Client: An arginine sits on a helix of my target, the C-terminal domain of TonB from Sphingomonas, and I have an 86-residue minibinder to develop against that protein.

Target: MMLAALALMIQAPASVAPPVQPAEWAQLPPLPWRVPPRYDGEMARFVMEEVRAGRCVAAVTTATGQALQVDVALLIASDGRPRAIVPRAIGCATVEQYTSGLISRAVRENLIPDVERDTWYRASITFHWPS

Starting binder: DVFFIIAAASSPDELFEQALIIIAQADDNGRFPLSYEGNDYLQEILEIARERGWGKEARRRIREEIRRTRSRRVRALYFYILAELD

A model of the two together, with the target as the first chain:
């Protein structure tokens, strides 16, 4: 009886849980794009407006202006279909949702189906604009 | 089957009513960012709008909603939708 309870605890599916800790984010493999999306500066306009309005304080100063990197974790099923999307929390709910939407669009029919089981991947967009 | 309801829409207004329902449910439940499922439904709505040539009417409808909306999260989705329809 005790061995059955221990076996259940050992078999808990840690790989299904979304990443939380910085190390968990760092360990995620990059999303397996069929055709990697290109950055379009127009994507940054909404993010820039959120930062300039003071609604988002996560941007950093760069030599040429400001930048804001948003990481997104995606759970991809073995058939290549996305099952979950979780943006990394940066304290900017609007920017997090916006980035989740951009990534959700970009992954449609654009992933290499290359896993035997559900796997978490990481995708990132670094928005940037002049000061 | 939500995809069937979306595909069965016979007008721009009927199609975008489904988008407003998805966004309103997320706002009411505090479920932002949208789940992948919610984002996937929205992408299907946008694809159908493009296929049927409803882009101009969709943009007009979304601009009206932006003016009415007090939620920053909901406004972010509306601006995203406008970017997709361009």
């Amino acid at each position: 009886m005790m061995l059955a309870a221990l076996a259940l605890m050992i078999q808990a599916p840690a790989s299904v849980a979304p990443p939380v800790q910085p190390a968990e984010w760092a360990q995620l493999p990059p999303l397996p794009w069929r055709v990697p999306p290109r950055y379009d500066g127009e994507m940054a306009r909404f993010v820039m407006e959120e930062v300039r309005a003071g609604r988002c304080v996560a941007a950093v100063t760069t030599a040429t202006g400001q930048a804001l990197q948003v990481d997104v974790a995606l759970l991809i099923a073995s058939d290549g279909r996305p099952r979950a999307i979780v943006p990394r929390a940066i304290g900017c709910a609007t920017v997090e949702q916006y980035t989740s939407g951009l990534i959700s669009r970009a992954v449609r029919e654009n992933l290499i189906p290359d896993v035997e089981r559900d796997t978490w991947y990481r995708a990132s967009i670094t928005f940037h604009w002049p000061s | 089957d939500v995809f069937f309801i979306i595909a069965a829409a016979s007008s721009p207004d009927e199609l975008f009513e489904q988008a407003l329902i998805i966004i309103a449910q997320a706002d009411d439940n505090g479920r932002f960012p949208l789940s992948y499922e919610g984002n996937d439904y929205l992408q299907e709505i946008l694809e159908i709008a493009r296929e049927r040539g409803w882009g101009k009417e969709a943009r007009r409808r979304i601009r009206e909603e932006i003016r009415r909306t007090r939620s920053r999260r909901v406004r972010a989705l509306y601006f995203y939708i406008l970017a997709e329809l361009d």

Consultant: That is the target's R105, a long, positively charged side chain able to pack, donate hydrogen bonds and form salt bridges. Every structure and outcome here is computed, and no binding has been measured. Substitutions are always in the binder, and each variant is compared with the parent, the best design so far.

Client: What does F32H/Y36K do?

Consultant: Loop residue F32 and Y36 in helix 3 have no reliable contacts, because the starting binder has no well-defined position on the target. Predicted binding is reduced. The variant's placement is just as uncertain, so contacts offer no explanation.

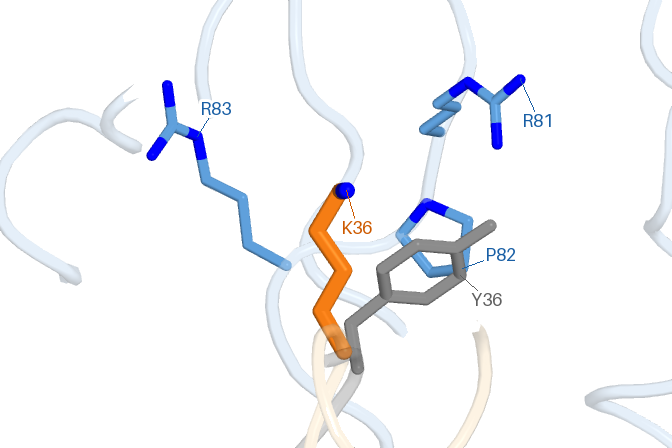
Y36K near target R81, P82 and R83, with the old binder laid onto the new pose; in close-ups, old side chains are gray, new ones orange and target residues blue. These views use one predicted model apiece and draw its polar contacts as dashes; a bond that most other predictions lack is treated as absent in the text.

Client: And D40S/L77F?

Consultant: D40 in helix 3 and L77 in helix 5 also lack known partners. The pair is predicted to weaken binding. Again no dependable complex emerges to show why.

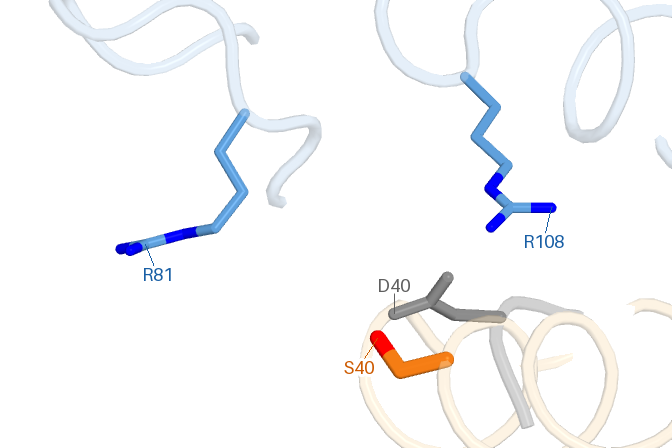
D40S with target R81 and R108.

Client: How about Y36A/N39F/E47D?

Consultant: All three lie in helix 3, with no established contacts. Predicted binding is greatly improved, and this becomes the parent. The binder now docks convincingly: A36 packs against the target's R83, A84 and I85 strand, F39 lies on target S100, G101 and S104, and D47 forms salt bridges with target R105 and R108. Plausibly alanine lets the strand approach, the ring covers the flat patch around the glycine, and aspartate balances the arginines. No substitution can be credited alone.

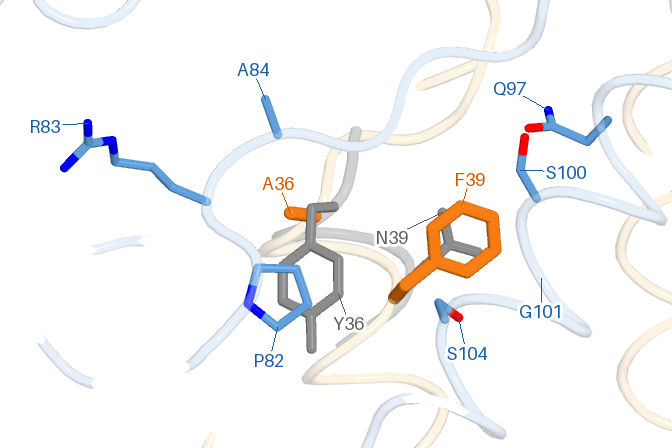
Y36A/N39F with target residues including R83, A84, S100, G101 and S104.

Client: What about R50M/L77I?

Consultant: R50 in helix 3 sits near the like charge of target R105, and L77 packs against target Q97. The variant is predicted to be damaging. M50 only grazes R105, I77 still meets Q97, and binder E84 gains a salt bridge to R105. Those contacts do not explain the loss.

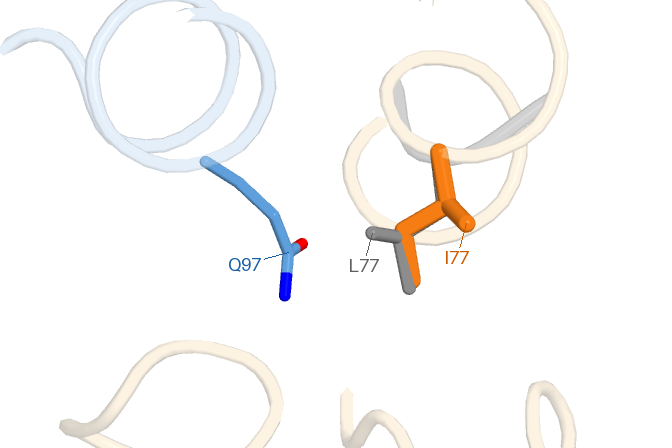
L77I beside target Q97.

Client: How does L34Y/E84Y fare?

Consultant: Loop residue L34 has a backbone hydrogen bond with target Q97, while E84 in helix 5 packs against target R105. This is predicted to weaken binding sharply. The binder shifts, leaving Y34 brushing target I85 without that hydrogen bond. Y84 still meets R105 but lacks the negative charge. Either change could be responsible.

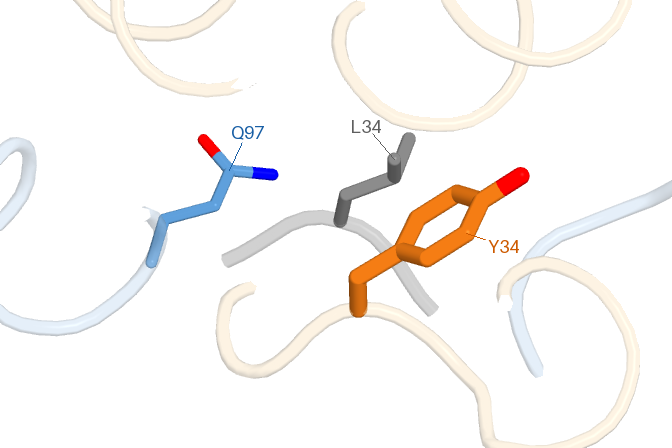
L34Y with target Q97.

Client: And F39H/E84Y?

Consultant: F39 covers target S100, G101 and S104, and E84 rests on target R105. Predicted binding is much reduced. The binder moves, putting H39 on target I85 and Y84 on S104 and R105. Its D47 loses the salt bridge to R105, and its L77 leaves target Q97. Polar histidine may cover the flat patch poorly, but E84Y appears in both shifted variants and is equally suspect.

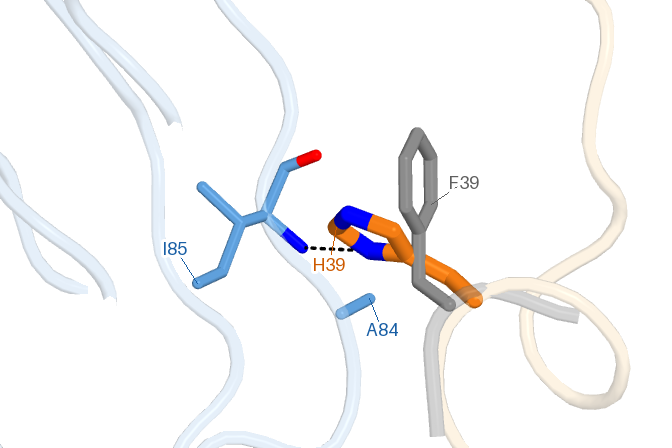
F39H with target A84 and I85, the old binder laid onto the new pose.

Client: What happens with R50Q/R72T/R73F?

Consultant: R50 is near target R105. In the loop before helix 5, R72 packs against target R55 despite their like charges, and R73 touches target A93. The combination is predicted to weaken binding. Q50 hydrogen-bonds to R105, T72 skims target T94, and F73 meets A93 and target Q97. Binder L46 gains packing and E84 a salt bridge with R105, but binder F32 leaves Q97. The contacts give no clear cause.

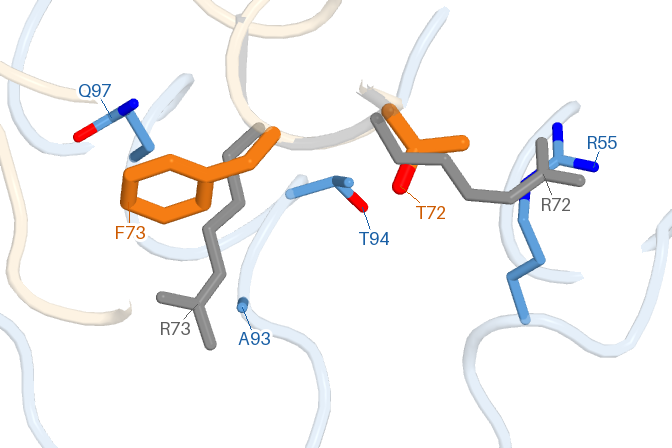
R72T/R73F with target R55, A93, T94 and Q97.

Client: What about A36V alone?

Consultant: A36 lies against target R83, A84 and I85. Valine is predicted to be tolerated, with essentially no change, so the parent stays. It keeps those contacts and adds target P82, suggesting room for a slightly larger nonpolar group but no reward for it.

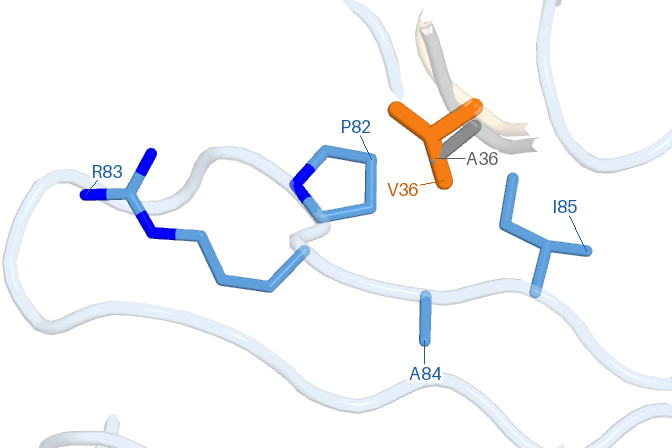
A36V against target P82, R83, A84 and I85.

Client: And the same exchange in helix 5, A76V?

Consultant: A76 packs against target F46, T94 and Q97. Here valine is predicted to be severely damaging. The binder no longer has a reliable placement, probably because a branched side chain cannot fit where the helix approaches the target so closely.

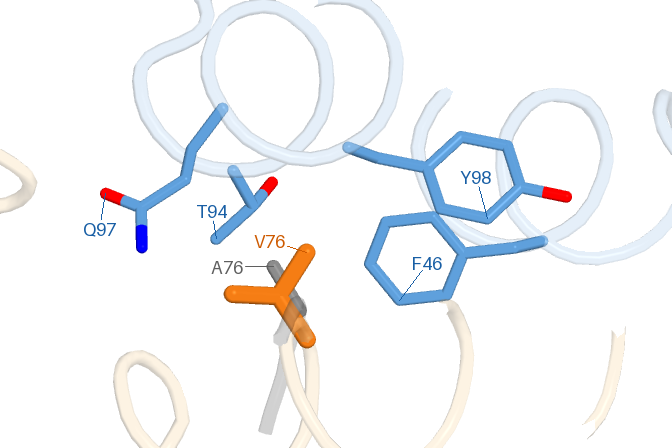
A76V with target F46, T94, Q97 and Y98.

Client: What does A36D do?

Consultant: It replaces the methyl group facing target R83, A84 and I85. Predicted binding falls steeply, and the docking becomes uncertain. Despite the nearby arginine, a carboxylate pressed against this strand would probably shed water without finding adequate partners.

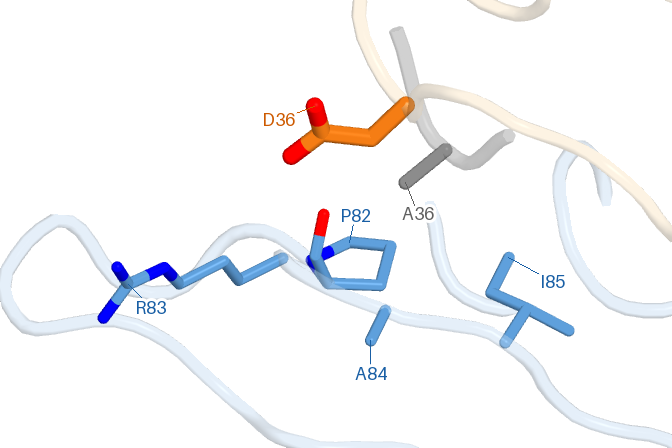
A36D with target P82, R83, A84 and I85.

Client: How about E84K?

Consultant: E84 packs against target R105. Reversing its charge is predicted to weaken binding greatly, and no convincing complex remains. Repulsion between lysine and R105 is the likely reason. Together with the tyrosine variants, this suggests that the position needs its acid.

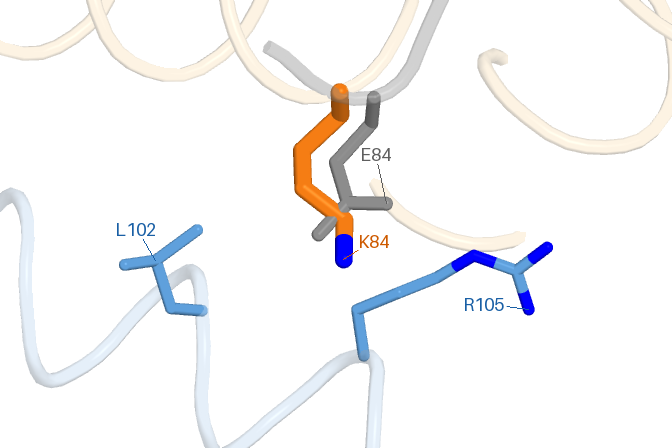
E84K with target L102 and R105.

Client: And F79V/E84R?

Consultant: F79 in helix 5 packs against target F46 and Y98, and E84 against target R105. The pair is predicted to be strongly damaging, leaving the binder without a defined position. Valine presumably loses aromatic packing, but given E84K, the charge reversal might suffice.

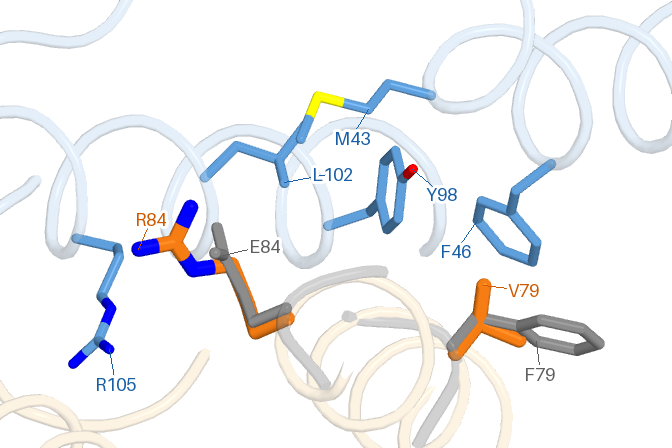
F79V/E84R laid onto the earlier design's pose, with target M43, F46, Y98, L102 and R105.

Client: What of L34I/F79L?

Consultant: L34 has its backbone hydrogen bond with target Q97, and F79 meets target F46 and Y98. Predicted binding is greatly reduced, with no trustworthy docking. Although both substitutions are conservative, isoleucine's branch near the backbone may disturb the loop, or leucine may fit the target's rings poorly. This variant cannot separate the two.

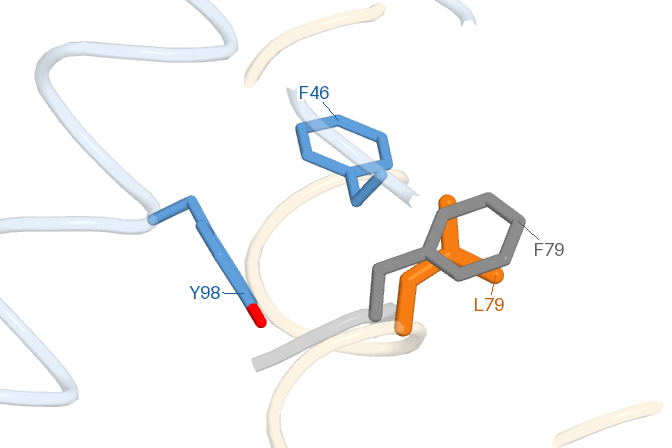
F79L with target F46 and Y98.

Client: How does A76G/Y80F do?

Consultant: A76 touches target F46, T94 and Q97, and Y80, a turn along helix 5, packs against target Y98, G101 and L102. The pair is predicted to strengthen binding and becomes the parent. G76 only brushes F46, T94 and Y98, while F80 keeps the tyrosine's partners. Binder Q43 gains a backbone hydrogen bond and E84 a salt bridge, both with target R105, though binder R75 nears the like charge of target R55. Removing a methyl and a hydroxyl may let the helix settle better on this largely nonpolar surface, but their separate effects are unknown.

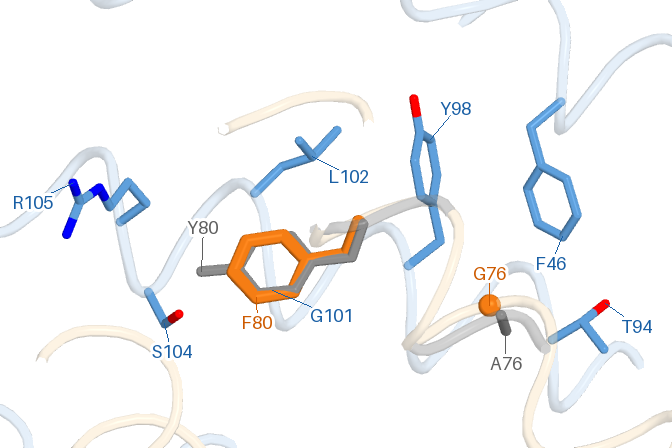
A76G/Y80F with target residues including F46, T94, Y98, G101 and L102.

Client: What about L34Q/A36R/R72E?

Consultant: In this parent, L34 lightly touches target I85 and Q97, A36 packs on the target's R83 to I85 strand, and R72 rests against target R55. The variant is predicted to be highly damaging. The binder shifts: Q34 grazes target A84 and V86, R36 finds no lasting partner, and E72 skims R55 and target A93 and T94. Binder F39 moves from target S100 and G101 to R83, and binder F32 leaves Q97. A large, charged residue at 36 may be to blame, though it is not isolated here.

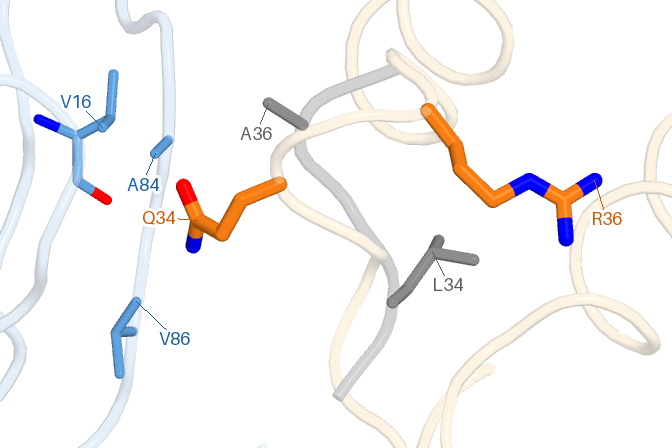
L34Q/A36R with target V16, A84 and V86, the old binder laid onto the new pose.

Client: And R50L/R72P?

Consultant: These arginines sit near target R105 and R55, respectively. Predicted binding is about unchanged, and the parent is kept. L50 hardly reaches R105, and P72 packs on target A93. Binder R73 reaches target Q97 as binder F32 leaves it, and binder R75 gains packing on target T94 and a salt bridge to target E50. The changes may offset one another, or those like charges may cost little.

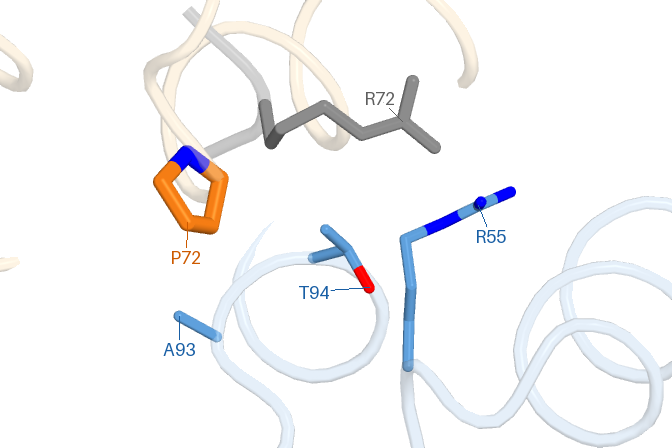
R72P with target R55, A93 and T94.

Client: How about A36V/R75V?

Consultant: A36 packs on target R83, A84 and I85, and R75 in helix 5 lies near target R55. The pair is predicted to be tolerated without a real gain, so it is not carried forward. V36 keeps the strand contacts, V75 packs on target F46, and binder R72 forms a salt bridge with target E50. Again, additional contacts need not improve a prediction.

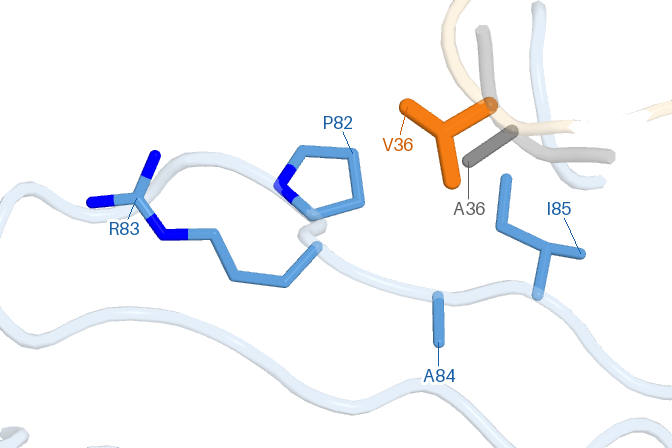
A36V against target P82, R83, A84 and I85.

Client: What does Q43N do?

Consultant: Q43 in helix 3 hydrogen-bonds to target S104 and R105, has a backbone hydrogen bond with R105, and packs against R105 and target R108. Asparagine is predicted to be advantageous, giving a new parent. It keeps all those contacts, while binder R75 no longer sits near target R55. The shorter amide may make the same bonds with less flexibility to lose, though the contacts alone do not establish that.

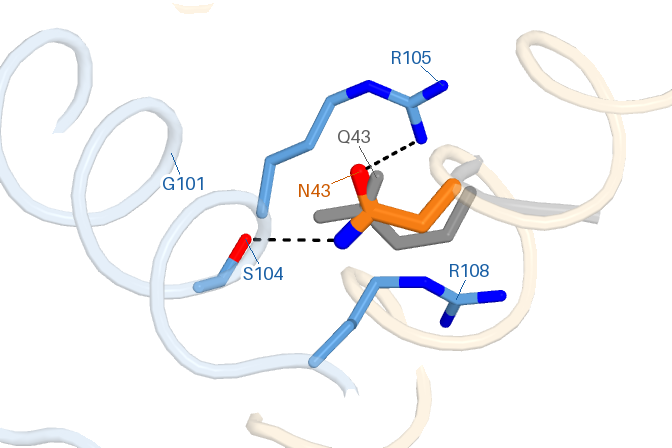
Q43N with target G101, S104, R105 and R108.

Client: Which design is best overall?

Consultant: The one carrying Y36A/N39F/Q43N/E47D/A76G/Y80F. Its predicted binding is far better than that of the starting binder, and its modelled interface is confident.

Final binder: DVFFIIAAASSPDELFEQALIIIAQADDNGRFPLSAEGFDYLNEILDIARERGWGKEARRRIREEIRRTRSRRVRGLYFFILAELD

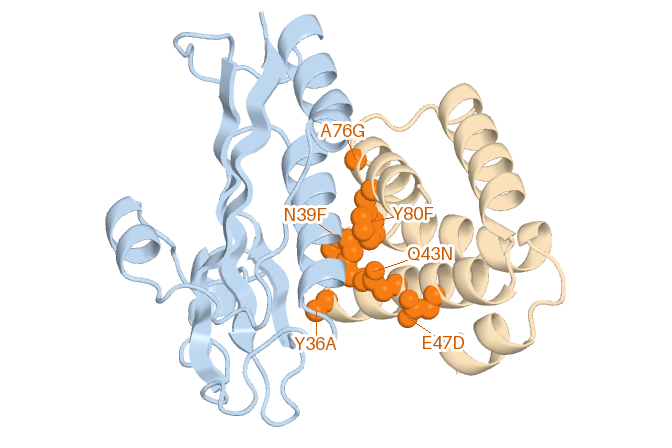
The final complex, with the target pale blue, the binder pale orange and side chains that differ from the start as orange spheres.

Client: So what does this target want from a binder?

Consultant: The predictions favor acids and a short amide around its R105: binder D47, which also pairs with target R108, along with E84 and N43. They favor phenylalanines at binder 39, 79 and 80, covering the target's patch around G101 and its F46, Y98 and L102, although none was varied alone. Binder 36 suits alanine or valine against the target's strand, and 76 suits glycine or alanine. The binder's loop from F32 to L34, together with L77, holds target Q97, and every variant replacing L34 fares much worse, always alongside other substitutions.

The predictions argue against charge or bulk at binder 36, branching at 76 and positive charge at 84. Nor do they reward the variants that remove binder R50, R72 or R75, however unfavorable those like charges look.